Interviewer: The target is a SWIM-type domain-containing protein from Pentapetalae, possibly a single domain of it: MESLPSSSSNHHNHHHHRYRRLTPTQPLADRIFRALSHHLLLLHRRDTTFYVLGATCNVYTVTISTTPSCSCPDRTTPCKHILFVLIRVLGVSIDDTCLYRRRLRPRHLQRLLNLPISTEVLATSEVREMFHQLFSQQPKRSSPVIIKVSL

The starting design is a 72-residue minibinder: MYKEYLEFFKKLAEELDKIKSNDPEEVKDELYKALPEYSPMQLRIFFYYIRKPEDIEKFKKKLKKEIKKMEQ

Here is the predicted structure of the unmutated complex.
């Protein structure tokens, strides 16, 4: 009489495999950790565009569309700046599977962009004012992607 | 939620300090038991830092360093 004790656990279905396949890779997990723990600050939001101050005082432009993008030199997507905006500014949970995908679903995007942003990650009013002065001094606002802000 | 992540990192560091094992699988099992308020997916994001016995002390130090930075 063959007892198959291990085979009795074959009740795994498509839903369980879906969750396991959607867990982050190590490089994505590293970027999530950095987005949560690094000193990134929000300078300004204009529609779907977010201006993020990095720890080195560089300004990165993050656009939250169905294909999120960032002006940083990191060619991986999502980069830590995109993840910072999604998680800490827009309130996406770190276990939300949208963080693992290349594209955001249009309905989810609309809901995220209509929620109030978190103010805990705003730069100080002094730093935000400095950013606005530097941003307004550019001859054509469509020109540079990265604006250095002196603190 | 931003304060939630600082609280999460503090709880994770606190529970890691209580665990005496250097076996990564035992450490992960103890973390699941000690932190039932966090989803398994949230915890698994950080299990990539707990792959080898020598990683456990490295991760403890990394986590404490990042907590101090976040509190500044």
């Amino acid at each position: 009489m063959e007892s198959l004790p291990s085979s009795s656990s074959n009740h795994h279905n498509h839903h369980h495999h879906r969750y396991r396949r959607l867990t982050p890779t190590q490089p994505l997990a590293d970027r999530i950790f950095r987005a949560l723990s690094h000193h990134l600050l929000l300078l300004h939001r204009r529609d779907t565009t977010f201006y993020v101050l990095g720890a080195t005082c560089n300004v990165y432009t993050v656009t939250i569309s169905t294909t999120p993008s960032c002006s940083c030199p990191d060619r991986t997507t999502p980069c830590k700046h995109i993840l910072f905006v999604l998680i800490r500014v827009l309130g996406v949970s770190i276990d939300d599977t949208c963080l693992y995908r290349r594209r955001l679903r249009p309905r989810h995007l609309q809901r995220l962009l209509n929620l109030p942003i978190s103010t805990e990650v705003l730069a100080t009013s002094e730093v935000r004012e400095m950013f606005h002065q530097l941003f307004s001094q550019q001859p054509k606002r469509s020109s540079p992607v990265i604006i250095k802000v002196s603190l | 939620m931003y304060k939630e992540y600082l609280e999460f990192f503090k709880k994770l560091a606190e529970e890691l300090d209580k665990i005496k094992s250097n076996d990564p699988e035992e450490v992960k099992d103890e973390l699941y038991k000690a932190l039932p308020e966090y989803s398994p997916m949230q915890l698994r994001i950080f299990f990539y830092y707990i792959r080898k016995p020598e990683d456990i002390e490295k991760f403890k130090k990394k986590l404490k360093k990042e907590i101090k930075k976040m509190e500044q």

Where do they meet?

Designer: On a largely helical face of the target, where Ala29, Ile32, Phe33, Leu36, Ile87 and Ile94 offer nonpolar surface beside polar Gln26, Asp30 and Asp95. The binder meets it mainly with its first, third and fourth helices. Every structure and effect on binding here is computed, not measured in an experiment.

Interviewer: What does p.Gln42Ile + p.Phe46Ile do?

Designer: It ranks far better and becomes the working design. Both positions lie in the binder's third helix. Gln42 touches target Ile94 and Asp95, whereas Ile42 keeps only Ile94; Ile46 meets target Phe33, as the phenylalanine does. A nonpolar partner plausibly suits Ile94, but neither replacement can be credited alone.

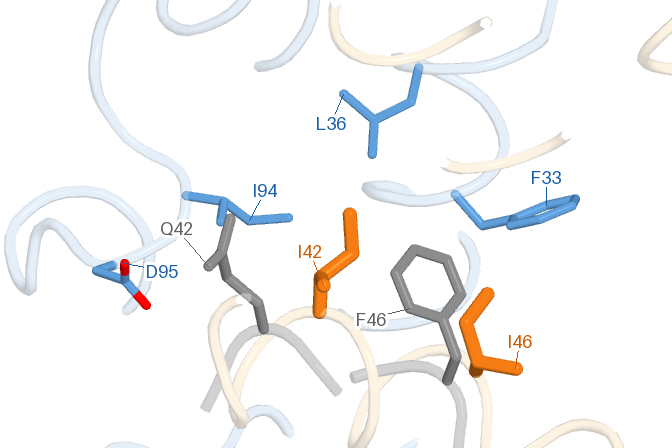
Replacements p.Gln42Ile + p.Phe46Ile near target Phe33, Leu36, Ile94 and Asp95, with old side chains gray, new ones orange and target residues blue. These views use one predicted model apiece and draw its polar contacts as dashes; a bond that most other predictions lack is treated as absent in the text.

Interviewer: And p.Tyr2Phe + p.Phe9Ile + p.Lys69Gly?

Designer: The calculation strongly disfavors it, and finds no reliable placement. In the working design, Tyr2, in the opening loop, hydrogen-bonds to the backbone of target Leu40, which phenylalanine's side chain cannot do. Phe9, in the first helix, covers target Phe33, Leu36 and Ser37, perhaps too broad an area for isoleucine. Glycine could also loosen the fourth helix.

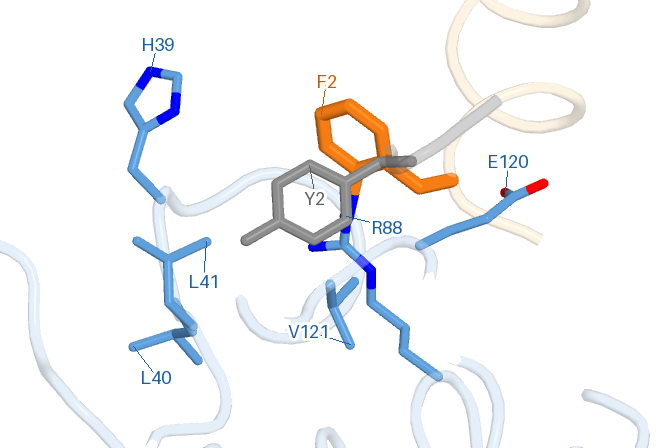
Replacement p.Tyr2Phe near target Leu40, Arg88 and Val121.

Interviewer: How does p.Arg44Met + p.Lys69Asn fare?

Designer: It ranks worse. Met44, in the third helix, rests against target Thr23, which arginine only grazes, and Asn69 gains a backbone hydrogen bond to target His39. These added contacts do not explain the decline.

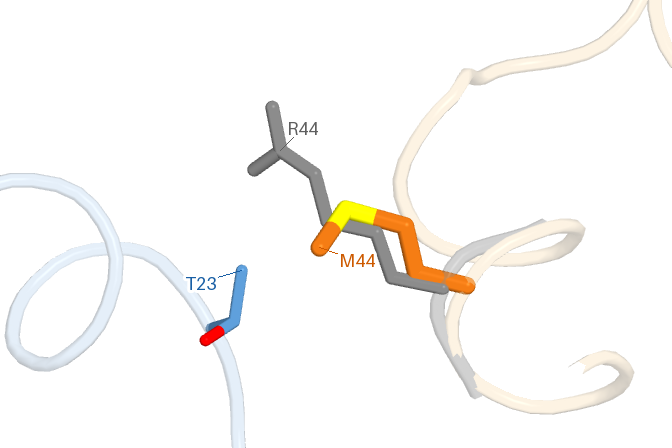
Replacement p.Arg44Met beside target Thr23.

Interviewer: What about p.Ile45Lys + p.Glu66Lys?

Designer: That is predicted to be very harmful, leaving the binding arrangement uncertain. Ile45, in the third helix, nestles among target Ala29, Ile32 and Ile94, where burying a charge would probably be costly. Glu66, in the fourth, lies against target Phe33 and Ser37, and reversing its charge may contribute.

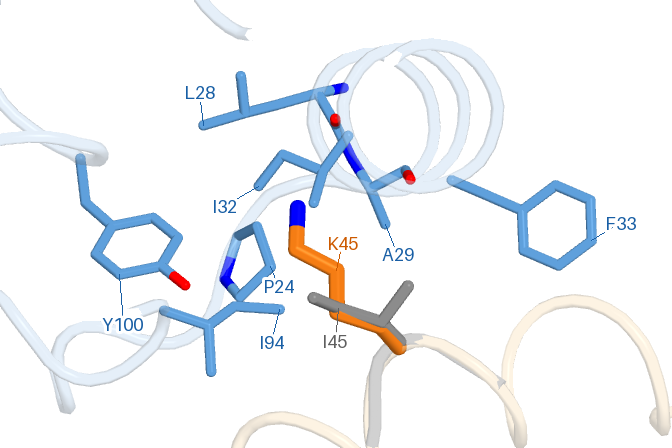
Replacement p.Ile45Lys, overlaid on the earlier pose, near target Ala29, Ile32 and Ile94.

Interviewer: What comes of p.Arg44Val + p.Tyr49Ala + p.Arg51Leu?

Designer: The binder is much less likely to bind, by the model, and cannot be placed with confidence. Both arginines make only glancing contact, but Tyr49, in the third helix, hydrogen-bonds to target Asp30 and leans on Phe33. Alanine lacks both hydroxyl and ring, making it my main suspect.

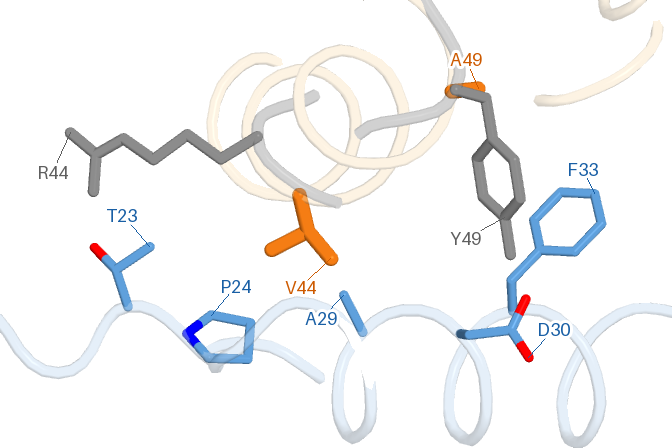
Replacements p.Arg44Val + p.Tyr49Ala, overlaid on the earlier pose, near target Thr23, Asp30 and Phe33.

Interviewer: And p.Lys69Glu alone?

Designer: It is predicted to be harmless, with no real gain, so Lys69 stays. Either residue merely brushes target His39, which suggests that charge matters little at this spot in the fourth helix.

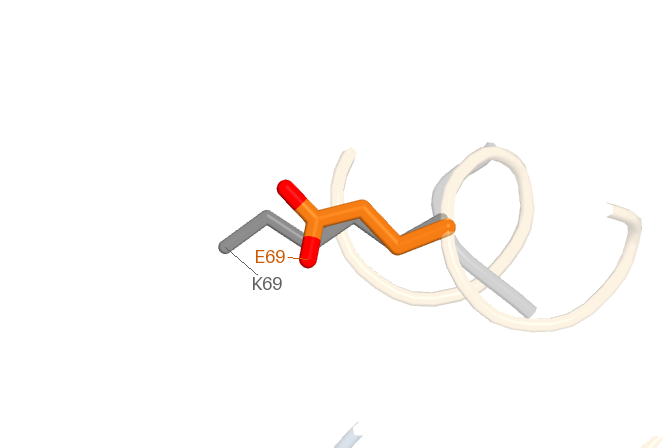
Replacement p.Lys69Glu, with no target residue near enough to draw.

Interviewer: What does p.Tyr49Leu do?

Designer: It ranks far worse, with no dependable pose, and here a single replacement is responsible. Leucine is hydrophobic, but has neither a hydroxyl for target Asp30 nor an aromatic ring for Phe33. I infer that nonpolar bulk is not enough here.

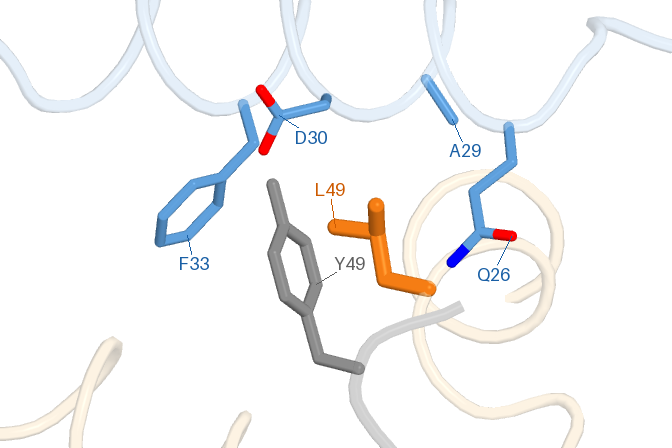
Replacement p.Tyr49Leu near target Asp30 and Phe33.

Interviewer: How about p.Tyr2Leu + p.Phe9Val + p.Arg44Phe?

Designer: The trio is heavily disfavored by the calculation, and its position on the target is unresolved. It removes the Tyr2 ring, which lies against target Arg88 and Val121, and shrinks the side chain covering target Phe33 and Leu36. Either could matter, as could the new ring at binder position 44.

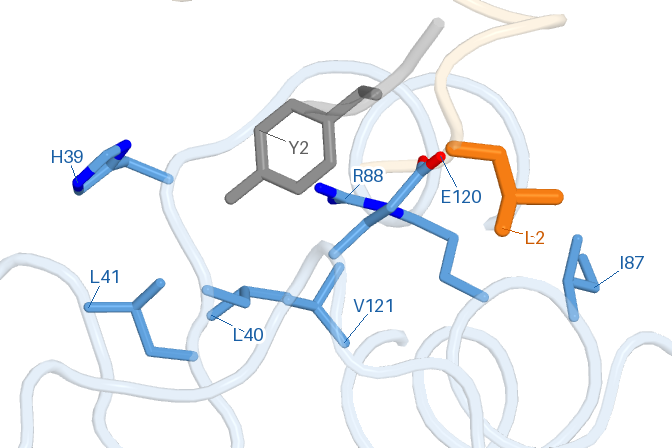
Replacement p.Tyr2Leu, overlaid on the earlier pose, near target Leu40, Arg88 and Val121.

Interviewer: What happens with p.Tyr48Leu?

Designer: It is predicted to be harmful. Tyr48, in the third helix, hydrogen-bonds to the backbone of target Pro24 and touches Thr25, Gln26 and Ala29. Leucine touches just Pro24 and Gln26. It seems to fit this patch less well, even though binder Met41 gains contact with target Ile94.

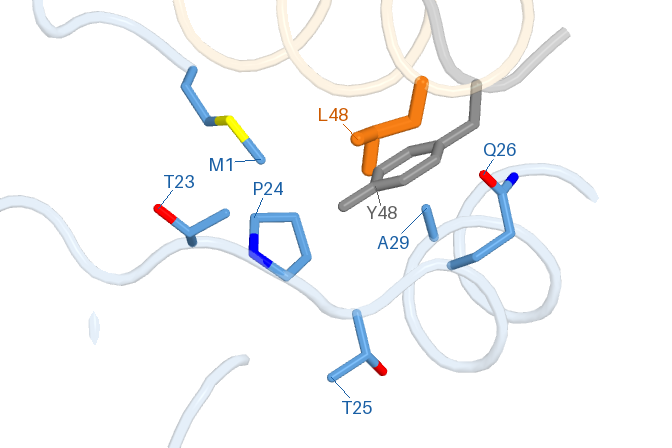
Replacement p.Tyr48Leu near target Pro24, Thr25, Gln26 and Ala29.

Interviewer: And p.Tyr5Glu + p.Ile46Met + p.Lys69Phe?

Designer: By the model, binding is far less likely, and no trustworthy complex emerges. Tyr5, in the first helix, sits against target Leu36 and Ile87, poor company for a carboxylate. That is a plausible cause, though the new methionine, at a position facing target Phe33, or the phenylalanine could share the blame.

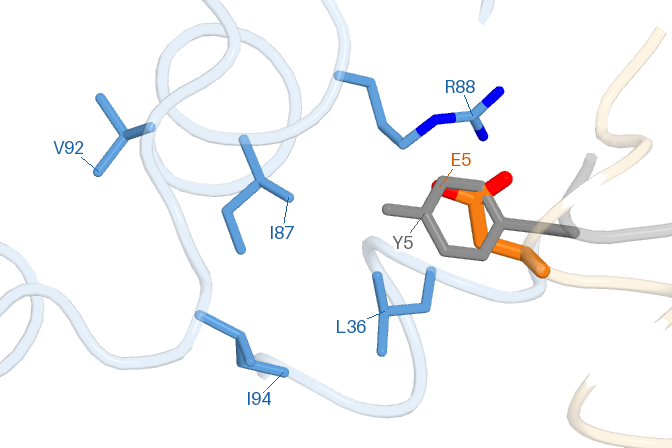
Replacement p.Tyr5Glu near target Leu36, Ile87 and Ile94.

Interviewer: What of p.Ile42Leu?

Designer: It ranks better and joins the working design. Both side chains contact target Ile94, so the contacts alone do not explain the gain. Leucine branches farther from the backbone and generally suits helices better, which may help it settle there.

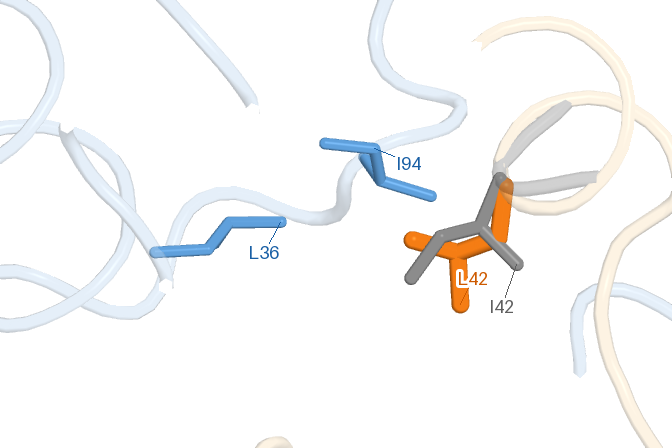
Replacement p.Ile42Leu near target Leu36 and Ile94, with the old binder overlaid on the new pose.

Interviewer: How does p.Ile46Phe + p.Tyr49Phe do?

Designer: The calculation disfavors it sharply and cannot settle on a pose. Both binder positions face target Phe33. Phenylalanine at 46 restores the starting residue and adds bulk, while at 49 it removes the hydroxyl that bonds to target Asp30. Their effects cannot be separated.

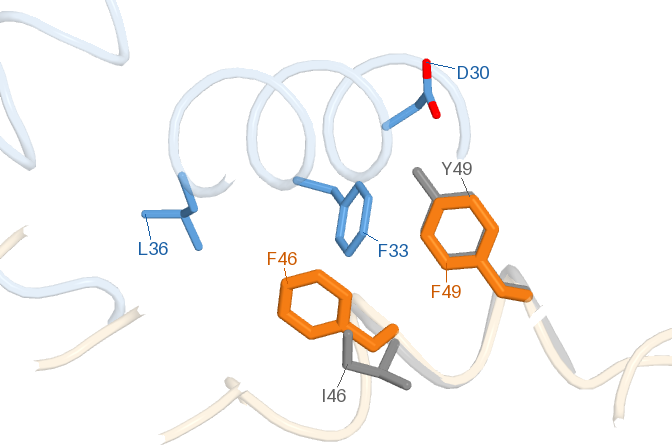
Replacements p.Ile46Phe + p.Tyr49Phe, overlaid on the earlier pose, near target Asp30, Phe33 and Leu36.

Interviewer: And p.Lys3Asn + p.Gln72Val?

Designer: The pair is predicted to be helpful, and both are carried forward. In the opening loop, Lys3's backbone hydrogen bond to target Glu120 gives way to one from Asn3 to the backbone of target Leu36. Binder Met1 reaches target Leu41, while Tyr2 leaves target Arg88 and Val121. Position 72, at the binder's far end, skims target His39 either way, so the rearranged loop seems the likelier cause.

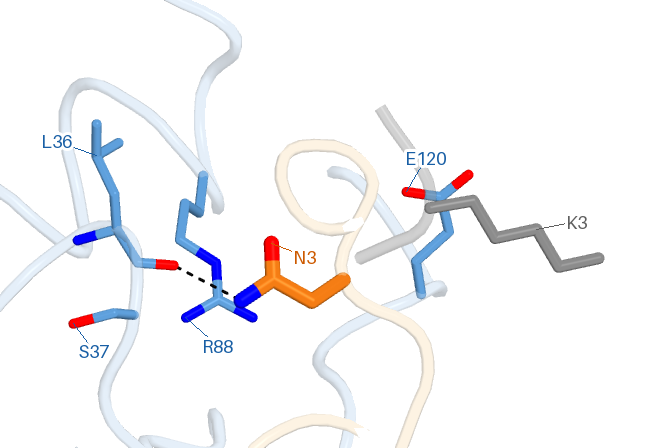
Replacement p.Lys3Asn near target Leu36, Ser37, Arg88 and Glu120.

Interviewer: What about p.Asn3Lys + p.Ile45Val + p.Lys69Glu?

Designer: It ranks much worse. Binder position 3 loses its bond to target Leu36, and Met1 leaves target His39 and Leu41. Val45 keeps target Ala29 and Ile32 but trades Ile94 for Phe33. Glu69 lacks the backbone bond that Lys69 makes to target His39 in this working design. Undoing the loop arrangement may matter, but no cause is isolated.

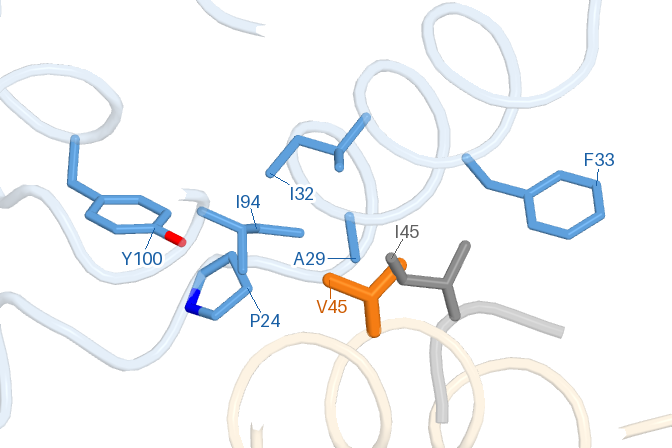
Replacement p.Ile45Val near target Ala29, Ile32, Phe33 and Ile94.

Interviewer: What does p.Arg44Asn + p.Ile45Val + p.Tyr48Pro give?

Designer: A binder more likely to bind, by the model, so all three enter the working design. Where arginine hardly reaches target Tyr19, Asn44 hydrogen-bonds to its backbone and touches Thr23. Val45 gives up target Ala29 but holds Ile32 and Ile94. Pro48 loses tyrosine's bond to target Pro24, yet contacts Thr23, Gln26 and Ala29.

The binder's second helix also engages: Glu25 and Asp29 form salt bridges with target Arg20, and Tyr32 meets target His16. Perhaps the smaller side chains together let that target helix approach. Evidently the bond to Pro24 is dispensable, and Val45 can appear in either outcome.

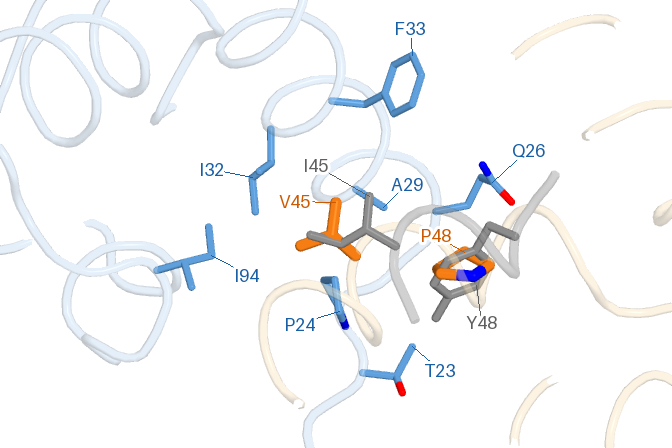
Replacements p.Tyr48Pro + p.Ile45Val near target Thr23, Gln26, Ala29, Ile32 and Ile94.

Interviewer: And p.Met1Ser + p.Tyr49Phe?

Designer: That is predicted to be highly harmful. Phe49 still touches target Asp30 and Phe33 and adds Ala29, but the hydrogen bond is gone. Ser1 loses methionine's contact with target Leu41. Binder Asn3 also loses its bond to target Leu36, and binder Asp29 its salt bridge to target Arg20. The missing hydroxyl fits the earlier pattern, though the altered loop may contribute.

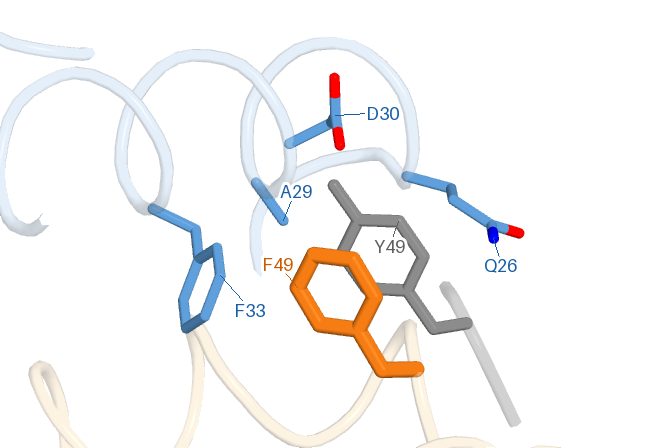
Replacement p.Tyr49Phe near target Ala29, Asp30 and Phe33.

Interviewer: How does p.Arg51Lys fare?

Designer: It ranks about the same, and Arg51 stays. In the loop after the third helix, both positively charged side chains only graze target Gln26, so probably little is at stake.

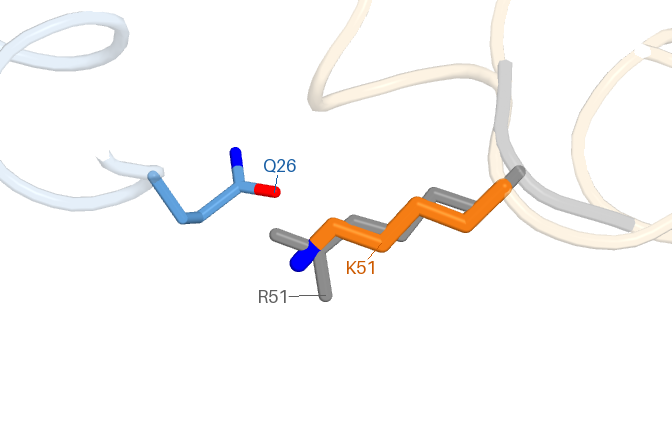
Replacement p.Arg51Lys beside target Gln26.

Interviewer: Which design comes out best overall?

Designer: The one from round fifteen, which ranks far better than the start and has a confidently predicted interface. It carries p.Lys3Asn + p.Gln42Leu + p.Arg44Asn + p.Ile45Val + p.Phe46Ile + p.Tyr48Pro + p.Gln72Val.

Its sequence is: MYNEYLEFFKKLAEELDKIKSNDPEEVKDELYKALPEYSPMLLNVIFPYIRKPEDIEKFKKKLKKEIKKMEV

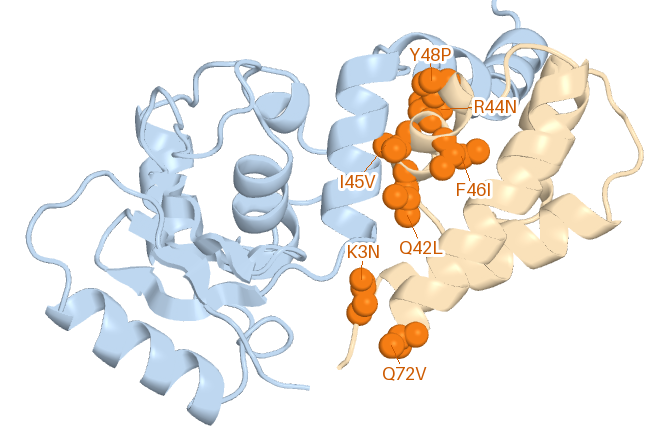
The whole final complex, with the target pale blue, the binder pale orange and side chains that differ from the start as orange spheres.

Interviewer: So what does this target want from a binder?

Designer: The predictions favor a hydrophobic core edged with polar bonds. The clearest preference is tyrosine at binder position 49, offering a ring to target Phe33 and a hydroxyl to Asp30. Around it, they favor aliphatic Leu42, Val45 and Ile46 against target Ile94, Ile32 and Phe33, and aromatic Tyr5 and Phe9 over target Leu36.

At the edges, the favored design has Asn3 and Asn44 bonding to the target's backbone, compact Pro48 beside target Thr23, and acidic residues facing target Arg20, though these features arise in combinations. Binder positions 51 and 69 tolerate the lone swaps tried.

The predictions argue against replacing Tyr49 and against leucine at 48. Less directly, they warn against charges at 5 or 45, shrinking Phe9, and disturbing Met1, Tyr2 or Asn3 in the binder's opening loop.